Q: The target is a DUF413 domain-containing protein from Psittacicella: MQTQSGFIQEKKYFDDKNYPHGFSRSGDYTIKEAEALENYGSRLTRLANGTVEPENEVEKHFVAVVADQSIEDKTFIEKTWLKYQRLITEVKRVYILADGNSAIMDDGSNLD

The starting nanobody, numbered sequentially along its chain, is: QVQLVESGGGLVQAGGSLRLSCTASGYTSRINMRAWYRQAPGKERELVAAIIISGYTLYADSVKGRFTISRDNTKNTVSLQMDSLKPEDTAVYYCNARIVGDNGPIRVDFWGQGTQVTVSS

A model of the two together, with the target as the first chain:
């Protein structure tokens, strides 16, 4: 059954590994972003992982955006998903300042 | 973990055809998407075609009707049949495999070294 968002509604989505206190309490997401992940995260994950086929044009567009982020015409839910993927898969840059301190740069750079 | 080897690139006249092939080795059981990307000089890398584990296929608008992605799971090979080639298809083509992260989210992409496709007018 399709919701108004265009995504098939599944059970609520939780990511206990990366967000043990939920998306909204993390400080990473707005209320609307957290709700989108909670409501649709299960379906979005299965579409992105390829375990289900997209069943409508909204879901087909999401699968295309996940495969090709150069697509400019992204929806709110698609942007939210990509932000989520970036934050959980991004390697934080750690560098040592001249005086021996270290800091995390929140720019998503890969460390070799 | 996963190594990808492309073959089949080369020089072809406009209107001609080429078939690219990509064989995966290593830990292939977690691969949830196989894809071909391309990068022309001075341009960003772009998706050409993808096939997800369910069998659903995706194509860039610029190649729909001309290119066909297929897979052979017994050989861990994904192919891209390229017909009606145009000079604007000239690029380095990269094979891609994407694996599933633990408990859901996509974790990592693996890339081949790339194969040059040149379409002359």
């Amino acid at each position: 059954m399709q919701t108004q968002s265009g995504f098939i509604q599944e059970k609520k989505y939780f990511d206990d590994k990366n967000y043990p206190h939920g998306f909204s309490r993390s400080g990473d997401y707005t209320i609307k972003e957290a709700e989108a992940l909670e409501n649709y995260g299960s379906r979005l994950t299965r579409l992105a992982n390829g375990t289900v086929e997209p069943e409508n044009e909204v879901e087909k567009h999401f699968v295309a955006v996940v495969a090709d982020q150069s697509i400019e015409d992204k929806t709110f839910i698609e942007k939210t998903w990509l932000k989520y993927q970036r934050l959980i898969t991004e390697v934080k840059r750690v560098y040592i300042l001249a005086d021996g301190n270290s800091a995390i740069m929140d720019d998503g750079s890969n460390l070799d | 973990q996963v190594q990808l080897v492309e073959s089949g690139g080369g020089l072809v006249q406009a209107g001609g055809s080429l078939r690219l092939s990509c064989t995966a080795s290593g830990y292939t059981s977690r691969i949830n998407m196989r894809a071909w990307y391309r990068q022309a000089p001075g341009k960003e890398r772009e998706l050409v075609a993808a096939i997800i584990i369910s069998g659903y296929t995706l194509y860039a608008d610029s190649v729909k009707g001309r290119f066909t992605i297929s897979r052979d799971n017994t050989k861990n090979t994904v192919s891209l049949q390229m017909d009606s080639l145009k000079p604007e298809d000239t690029a380095v083509y990269y094979c891609n495999a994407r694996i599933v992260g633990d408990n859901g989210p996509i974790r990592v992409d693996f890339w081949g070294q790339g194969t040059q496709v040149t379409v002359s007018s």

A: Every structure and binding outcome here is computed, not measured.

Q: Is a variant with Asn32Leu, Gly104Tyr and Ile106Arg expected to have higher affinity than the starting design, our first reference?

A: No, a decrease is expected. In CDR1, the binder's Asn32 hydrogen-bonds to the backbone of target Asn49, which a leucine side chain cannot do. The CDR3 mutations add bulk or charge where the binder only grazes the target. The variant cannot be placed reliably, so the cause is uncertain.

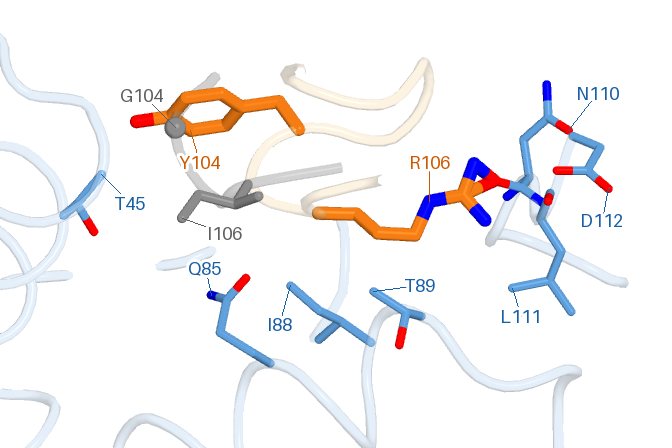
Ile106Arg and Gly104Tyr near target Thr45, Gln85, Ile88 and Thr89, with old side chains gray, new ones orange and target residues blue. Here and below, any dashes link polar atoms that lie close in one sampled model; the discussion ignores those that don't recur across predictions.

Q: Do Asn32Ser, Ile52Lys and Gly104Glu weaken or strengthen predicted binding?

A: They weaken it greatly, leaving no trustworthy model of the complex. Serine may be too short to replace the binder's Asn32, while lysine puts a charge where CDR2's Ile52 rests against target Gly50. Glutamate at 104 could also restrict a flexible loop.

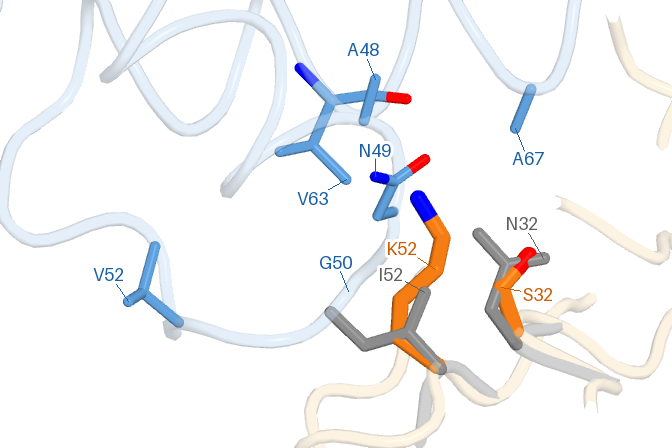
Ile52Lys and Asn32Ser, overlaid on the reference pose, near target Asn49 and Gly50.

Q: With Ser54His, Gly104Tyr and Ile106Met, would the modelled complex be more or less stable?

A: Much less stable. The binder's Ser54 makes a backbone-to-backbone hydrogen bond with target Gly50. Histidine could keep that bond in principle, but its ring, or the new tyrosine, may crowd the approach. With the binding position unresolved, that remains a guess.

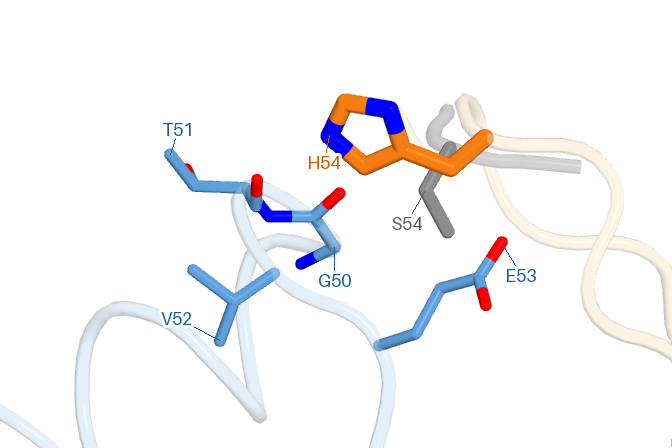
Ser54His beside target Gly50, Thr51, Val52 and Glu53.

Q: How is predicted binding affected by Ser54Asn, Pro105Tyr and Val108Tyr?

A: Positively, and this variant becomes the reference. The binder's Asn54 hydrogen-bonds to the backbone of target Gly50 and Val52 and lies against Gly50 and Glu53. A small amide plausibly suits this loop's exposed backbone. In CDR3, Tyr105 meets target Thr89, whereas proline met Ile88, and position 108 still makes no lasting contact. Elsewhere, the backbone of binder Asp102 gains a bond to target Asn49, while binder Ile52 loosens from Gly50. No single mutation can take the credit.

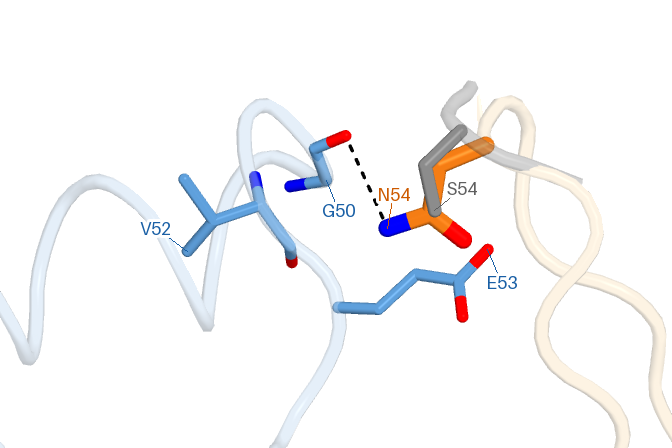
Ser54Asn beside target Gly50, Val52 and Glu53.

Q: Should Asn54Met, Tyr56Glu and Ile106Met raise the predicted affinity?

A: No, a large drop is expected, with no dependable placement. Methionine lacks the amide of binder Asn54. The ring of binder Tyr56 covers target Pro54, Lys60 and Val63, and glutamate probably makes a poor substitute on that largely nonpolar surface.

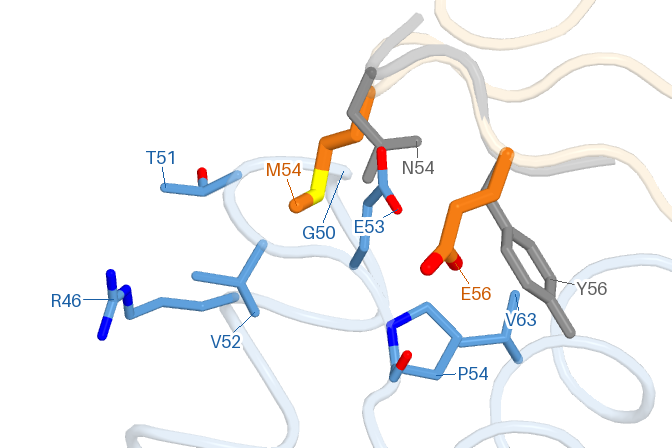
Asn54Met and Tyr56Glu, overlaid on the reference pose, near target Gly50, Val52, Pro54 and Val63.

Q: Do Asn54Thr, Asn103Ile and Ile106Val strengthen or weaken binding in the model?

A: They weaken it. The binder's Thr54 touches target Val52 and bonds to Glu53, but gives up asparagine's bonds to the loop backbone. Binder Ile103 keeps its backbone bond to target Gln85 and adds contact with Ile88, while Val106 makes no lasting contact. Binder Arg98 also loses its bond to the backbone of target Ala67. The lost bonds may outweigh the gains.

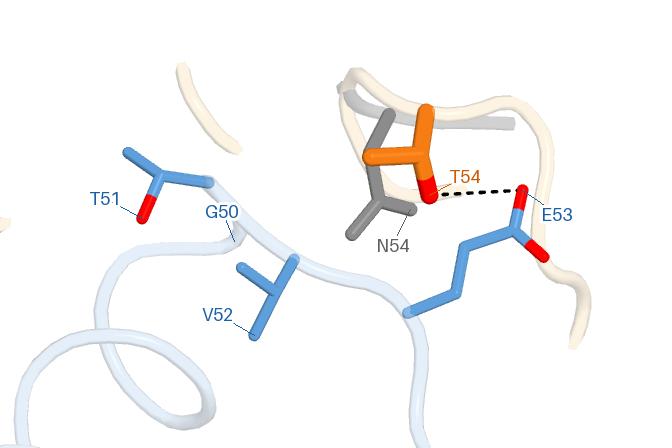
Asn54Thr beside target Gly50, Thr51, Val52 and Glu53.

Q: If Asn103Ser, Gly104Ala and Ile106Val went in, would the predicted complex be more or less stable?

A: Less stable. The binder settles differently, losing the backbone bonds from its residue 103 to target Gln85 and from its Asp102 to target Asn49. Its Ala104 and Val106 only brush the target. Since the lost bonds come from the main chain, a change in CDR3's shape is a plausible cause.

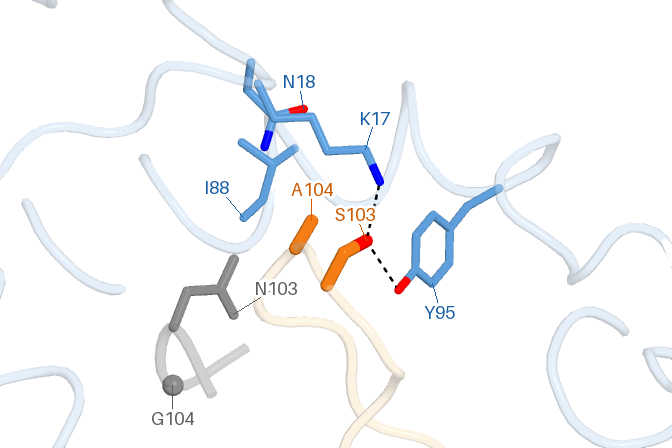
Asn103Ser and Gly104Ala near target Lys17, Asn18, Ile88 and Tyr95, with the reference overlaid on the new pose.

Q: What do Asn32Arg, Arg98Leu and Tyr105Asn do to predicted binding?

A: They harm it severely, and no convincing arrangement emerges. All three replace contacting binder residues: Asn32 bonds to the backbone of target Asn49, Arg98 to that of Ala67, and Tyr105 leans on Thr89. Leucine cannot donate arginine's hydrogen bond, though any of these mutations could contribute.

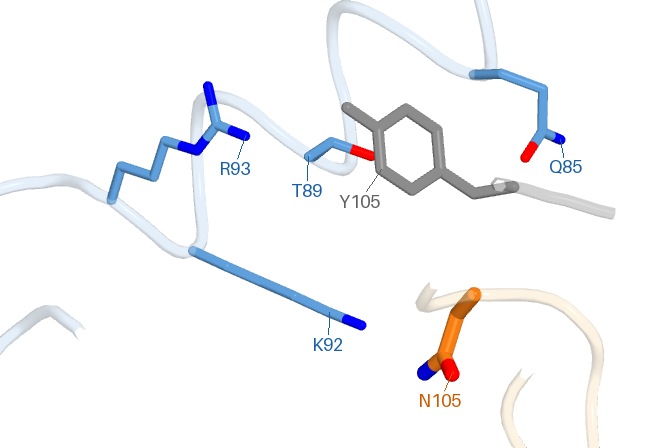
Tyr105Asn, overlaid on the reference pose, near target Gln85, Thr89, Lys92 and Arg93.

Q: Are Ile52Tyr, Ile106Ala and Arg107Asn expected to increase affinity?

A: Yes, an increase is expected, making this the new reference. The binder's Tyr52 spans target Gly50 and Val63, where isoleucine only grazed Gly50. Its Ala106 fits against target Ile88. Its Asn107, replacing an arginine with no stable partner, bonds to target Asn49 and, through its backbone, to Gln85.

The binder also repositions. Its Tyr105 now lies against target Tyr13, Asp15 and Lys17 with a backbone bond to Gln85, its Asn103 reaches Lys17, and its Tyr108 meets Thr89. Binder Asn32 trades the backbone of target Asn49 for its side chain, and binder Met33 leaves target Ala67. The gain may reflect this whole rearrangement.

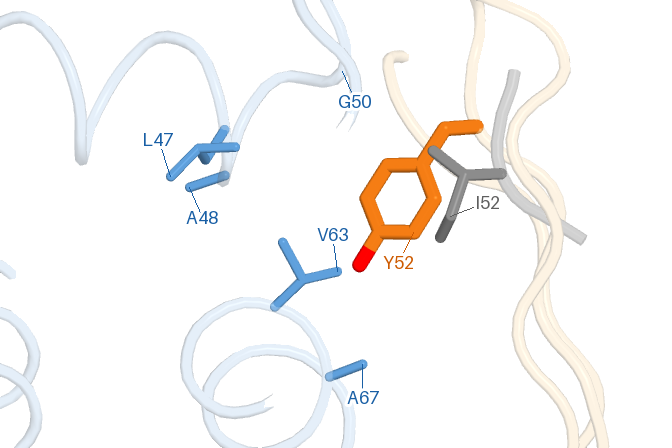
Ile52Tyr among target Leu47, Ala48, Gly50, Val63 and Ala67.

Q: Would Tyr52Arg, Tyr105Pro and Tyr108Asp be predicted to weaken or strengthen binding?

A: To weaken it. The binder's Arg52 bonds to the backbone of target Leu47 and Val52, forms a salt bridge with Glu53 and still touches Val63. However, binder Pro105 contacts only target Ile88, giving up the loop around Asp15 and the bond to Gln85, for which proline has no backbone NH to offer. Binder Asp108 leaves target Thr89. These CDR3 losses may outweigh the new polar contacts.

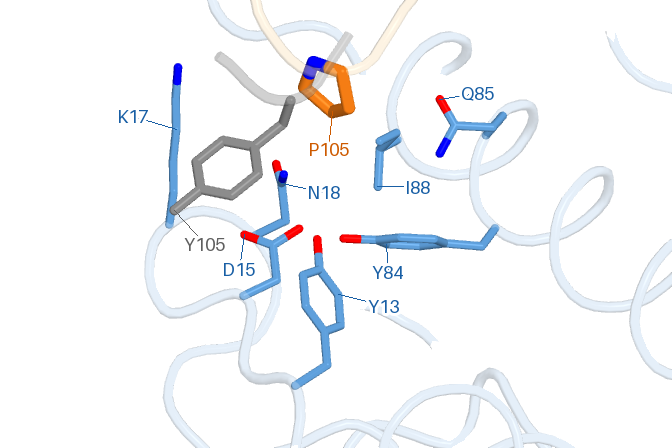
Tyr105Pro near target Tyr13, Asp15, Lys17, Gln85 and Ile88.

Q: Would Tyr56Arg, Arg98Leu and Tyr108Leu make the computed complex more or less stable?

A: Far less stable, with no credible binding position. The binder gives up Tyr56's ring against target Glu53, Pro54 and Val63, Arg98's bond to the backbone of Val66, and Tyr108's ring against Thr89. Their separate costs are unknown.

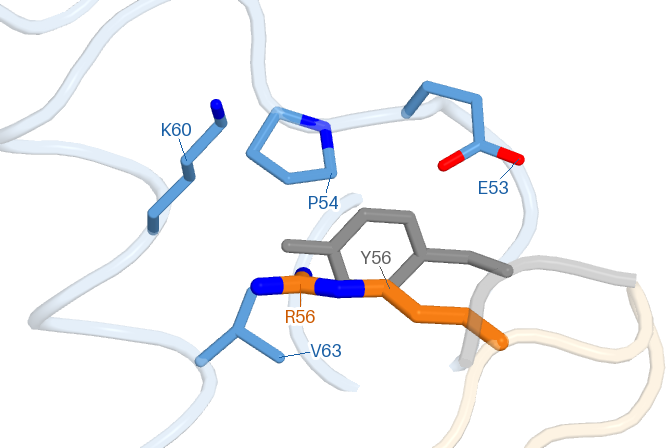
Tyr56Arg near target Glu53, Pro54, Lys60 and Val63.

Q: How does predicted binding respond to Asn32Asp, Leu58Asp and Ala106Gln?

A: Very negatively, and the model cannot settle on a complex. Aspartate cannot donate a side-chain hydrogen bond to target Asn49 as binder Asn32 can. Binder Leu58 and Ala106 touch target Val63 and Ile88, nonpolar side chains that probably suit a charge or an amide poorly.

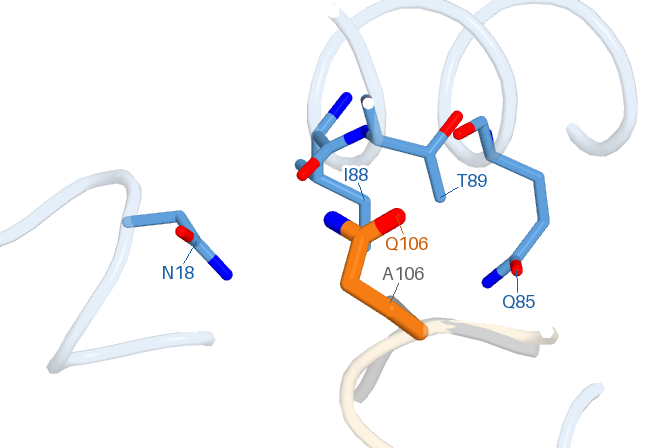
Ala106Gln, overlaid on the reference pose, near target Asn18, Gln85, Ile88 and Thr89.

Q: Is higher affinity expected from Tyr52Ile, Tyr56Trp and Tyr108Trp?

A: No, much lower affinity is expected, and the placement is unreliable. Isoleucine at binder position 52 previously fell short of target Val63. Tryptophan keeps positions 56 and 108 aromatic, but may be too broad for the spots tyrosine fills by target Pro54 and Thr89.

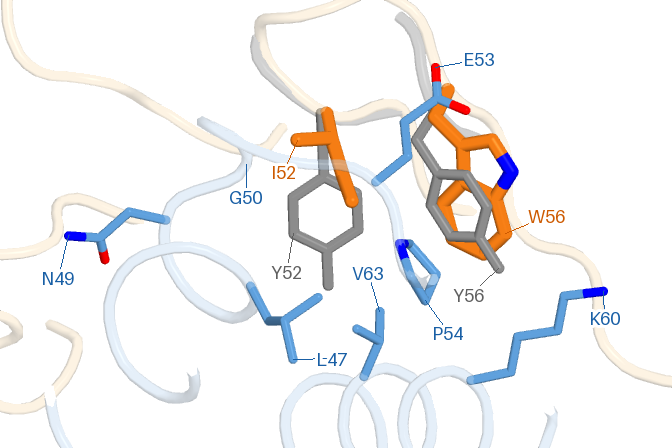
Tyr56Trp and Tyr52Ile, overlaid on the reference pose, near target Gly50, Glu53, Pro54 and Val63.

Q: Do Arg98Tyr, Asn103Lys and Asn107Gly weaken or strengthen modelled binding?

A: They weaken it sharply, leaving the binder's position unclear. Tyrosine may not reproduce binder Arg98's bond to target Val66, and glycine removes the amide that binder Asn107 offers target Asn49. Lysine at 103 could also repel the neighbouring target Lys17.

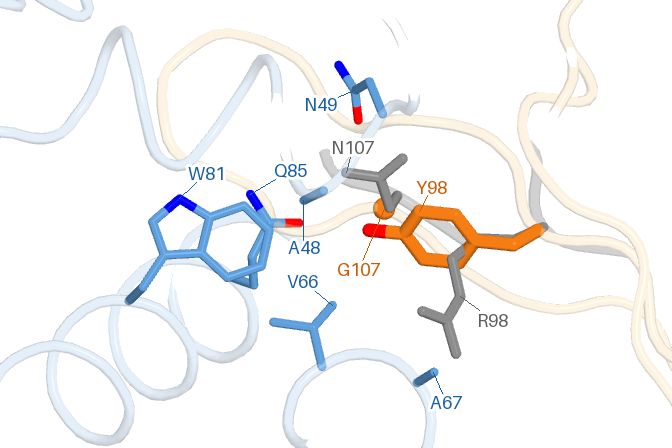
Asn107Gly and Arg98Tyr, overlaid on the reference pose, near target Asn49, Val66, Ala67 and Gln85.

Q: With Ala106Phe, Asn107Leu and Tyr108Leu, is the complex predicted to be more or less stable?

A: Less stable. The binder's Phe106 still meets target Ile88, and its Leu107 keeps the backbone bond to Gln85. But the binder moves, its residues 32 and 107 lose their bonds to target Asn49, and its residues 103 and 108 leave Lys17 and Thr89. A new backbone bond from framework Leu47 to target Asp68 apparently does not compensate.

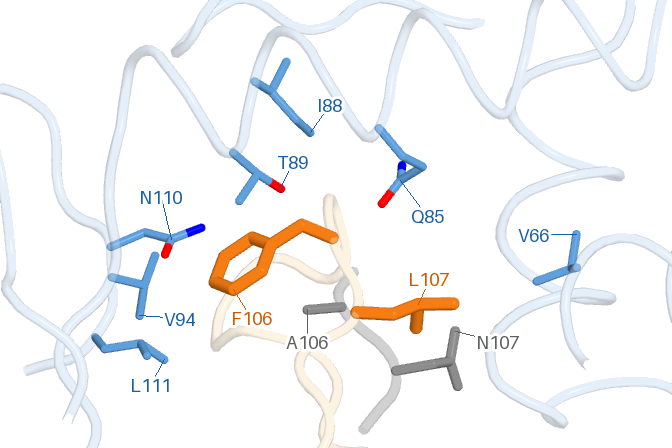
Ala106Phe and Asn107Leu near target Val66, Gln85, Ile88 and Thr89.

Q: How is computed binding affected by Tyr52Gln, Arg98Lys and Asn103His?

A: It isn't, really, and the reference stays. The binder's Gln52 loses target Val63 but keeps Gly50 and bonds to the backbone of Leu47 and Ala48. Its Lys98 and His103 only skim the target near Val66 and Lys17, while its Met33 and Leu47 gain contact with target Ala67. Gains and losses seem to balance, so Arg98's bond is not indispensable.

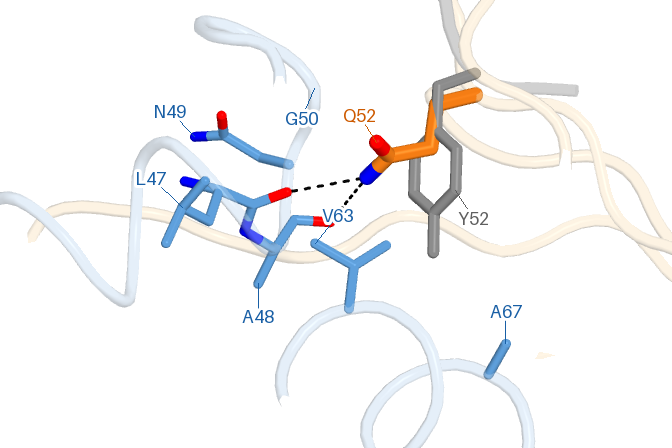
Tyr52Gln among target Leu47, Ala48, Gly50 and Val63.

Q: Are Ala106Leu, Asn107Tyr and Tyr108Leu expected to improve affinity?

A: No, a decline is expected. The binder's Leu106 keeps target Ile88, but its Tyr107 loses the bonds to Asn49 and Gln85, and its Leu108 leaves Thr89. Binder Asn32 switches back to the backbone of target Asn49, and binder Gly104 and Leu47 gain backbone bonds to Asn49 and Asp68. These seem not to replace what Asn107 and Tyr108 supply.

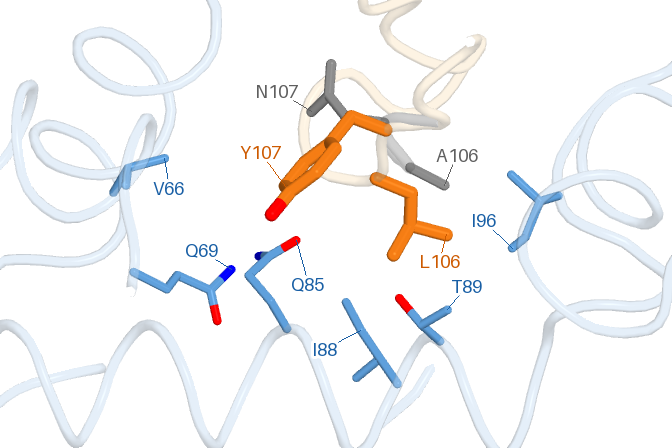
Asn107Tyr and Ala106Leu near target Val66, Gln85, Ile88 and Thr89, with the reference overlaid on the new pose.

Q: Do Asn32Tyr, Asn54Leu and Ala106Gly strengthen or weaken predicted binding?

A: They weaken it greatly. The binder's Tyr32 touches target Asn49 without bonding to it, and its Leu54 rests on Thr51 instead of bonding to the backbone of Gly50 and Val52. Its Gly106 scarcely reaches target Ile88. Binder Tyr105 also loses target Tyr13 and Gln85, and binder Asn107 its bond to Asn49. Simple contact appears a poor substitute for this polar network.

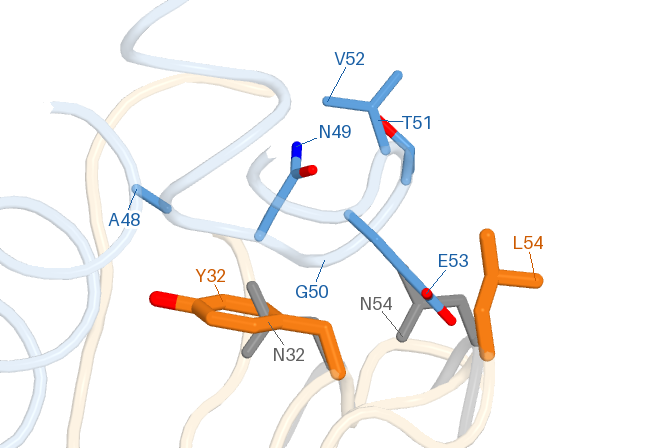
Asn54Leu and Asn32Tyr near target Asn49, Gly50, Thr51 and Val52.

Q: Which design comes out best overall?

A: The one carrying Ile52Tyr, Ser54Asn, Pro105Tyr, Ile106Ala, Arg107Asn and Val108Tyr. It is predicted to bind far better than the start, with a confidently modelled interface: QVQLVESGGGLVQAGGSLRLSCTASGYTSRINMRAWYRQAPGKERELVAAIYINGYTLYADSVKGRFTISRDNTKNTVSLQMDSLKPEDTAVYYCNARIVGDNGYANYDFWGQGTQVTVSS

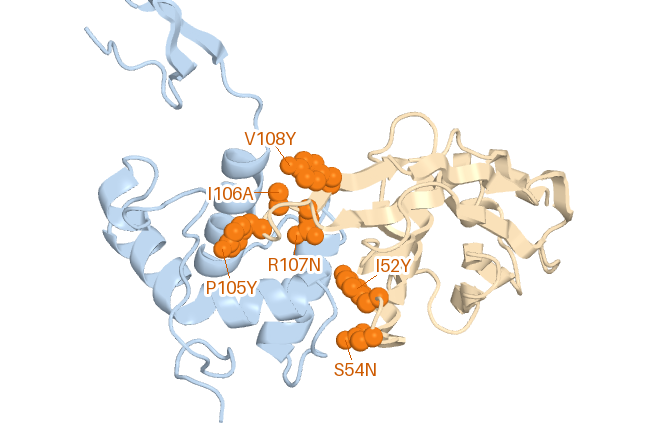
The final complex, with the target pale blue, the binder pale orange and side chains that differ from the start as orange spheres.

Q: What does this target want from a binder?

A: The predictions favor small amides around target Asn49 and the loop after it: asparagine at binder positions 32 and 107 for Asn49, and at 54 for the backbone of Gly50 and Val52. They favor binder Tyr52, Tyr56 and Leu58 over target Val63 and its surroundings, though glutamine at 52 is tolerated in one combination. Binder Arg98 and framework Tyr37 bond to the backbone of target Val66 and Ala67, with lysine at 98 tolerated in that same combination.

In CDR3, they favor Tyr105 against the target's Tyr13 to Lys17 loop, a small Ala106 against Ile88, Tyr108 against Thr89, and a main chain placed to bond with Gln85.

They disfavor nonpolar replacements for the asparagines at binder positions 32, 54 and 107, charge at 56 or 58, leucine or tyrosine at 98, and replacing Gly104. Because the mutations always come in groups, each of these preferences is an inference.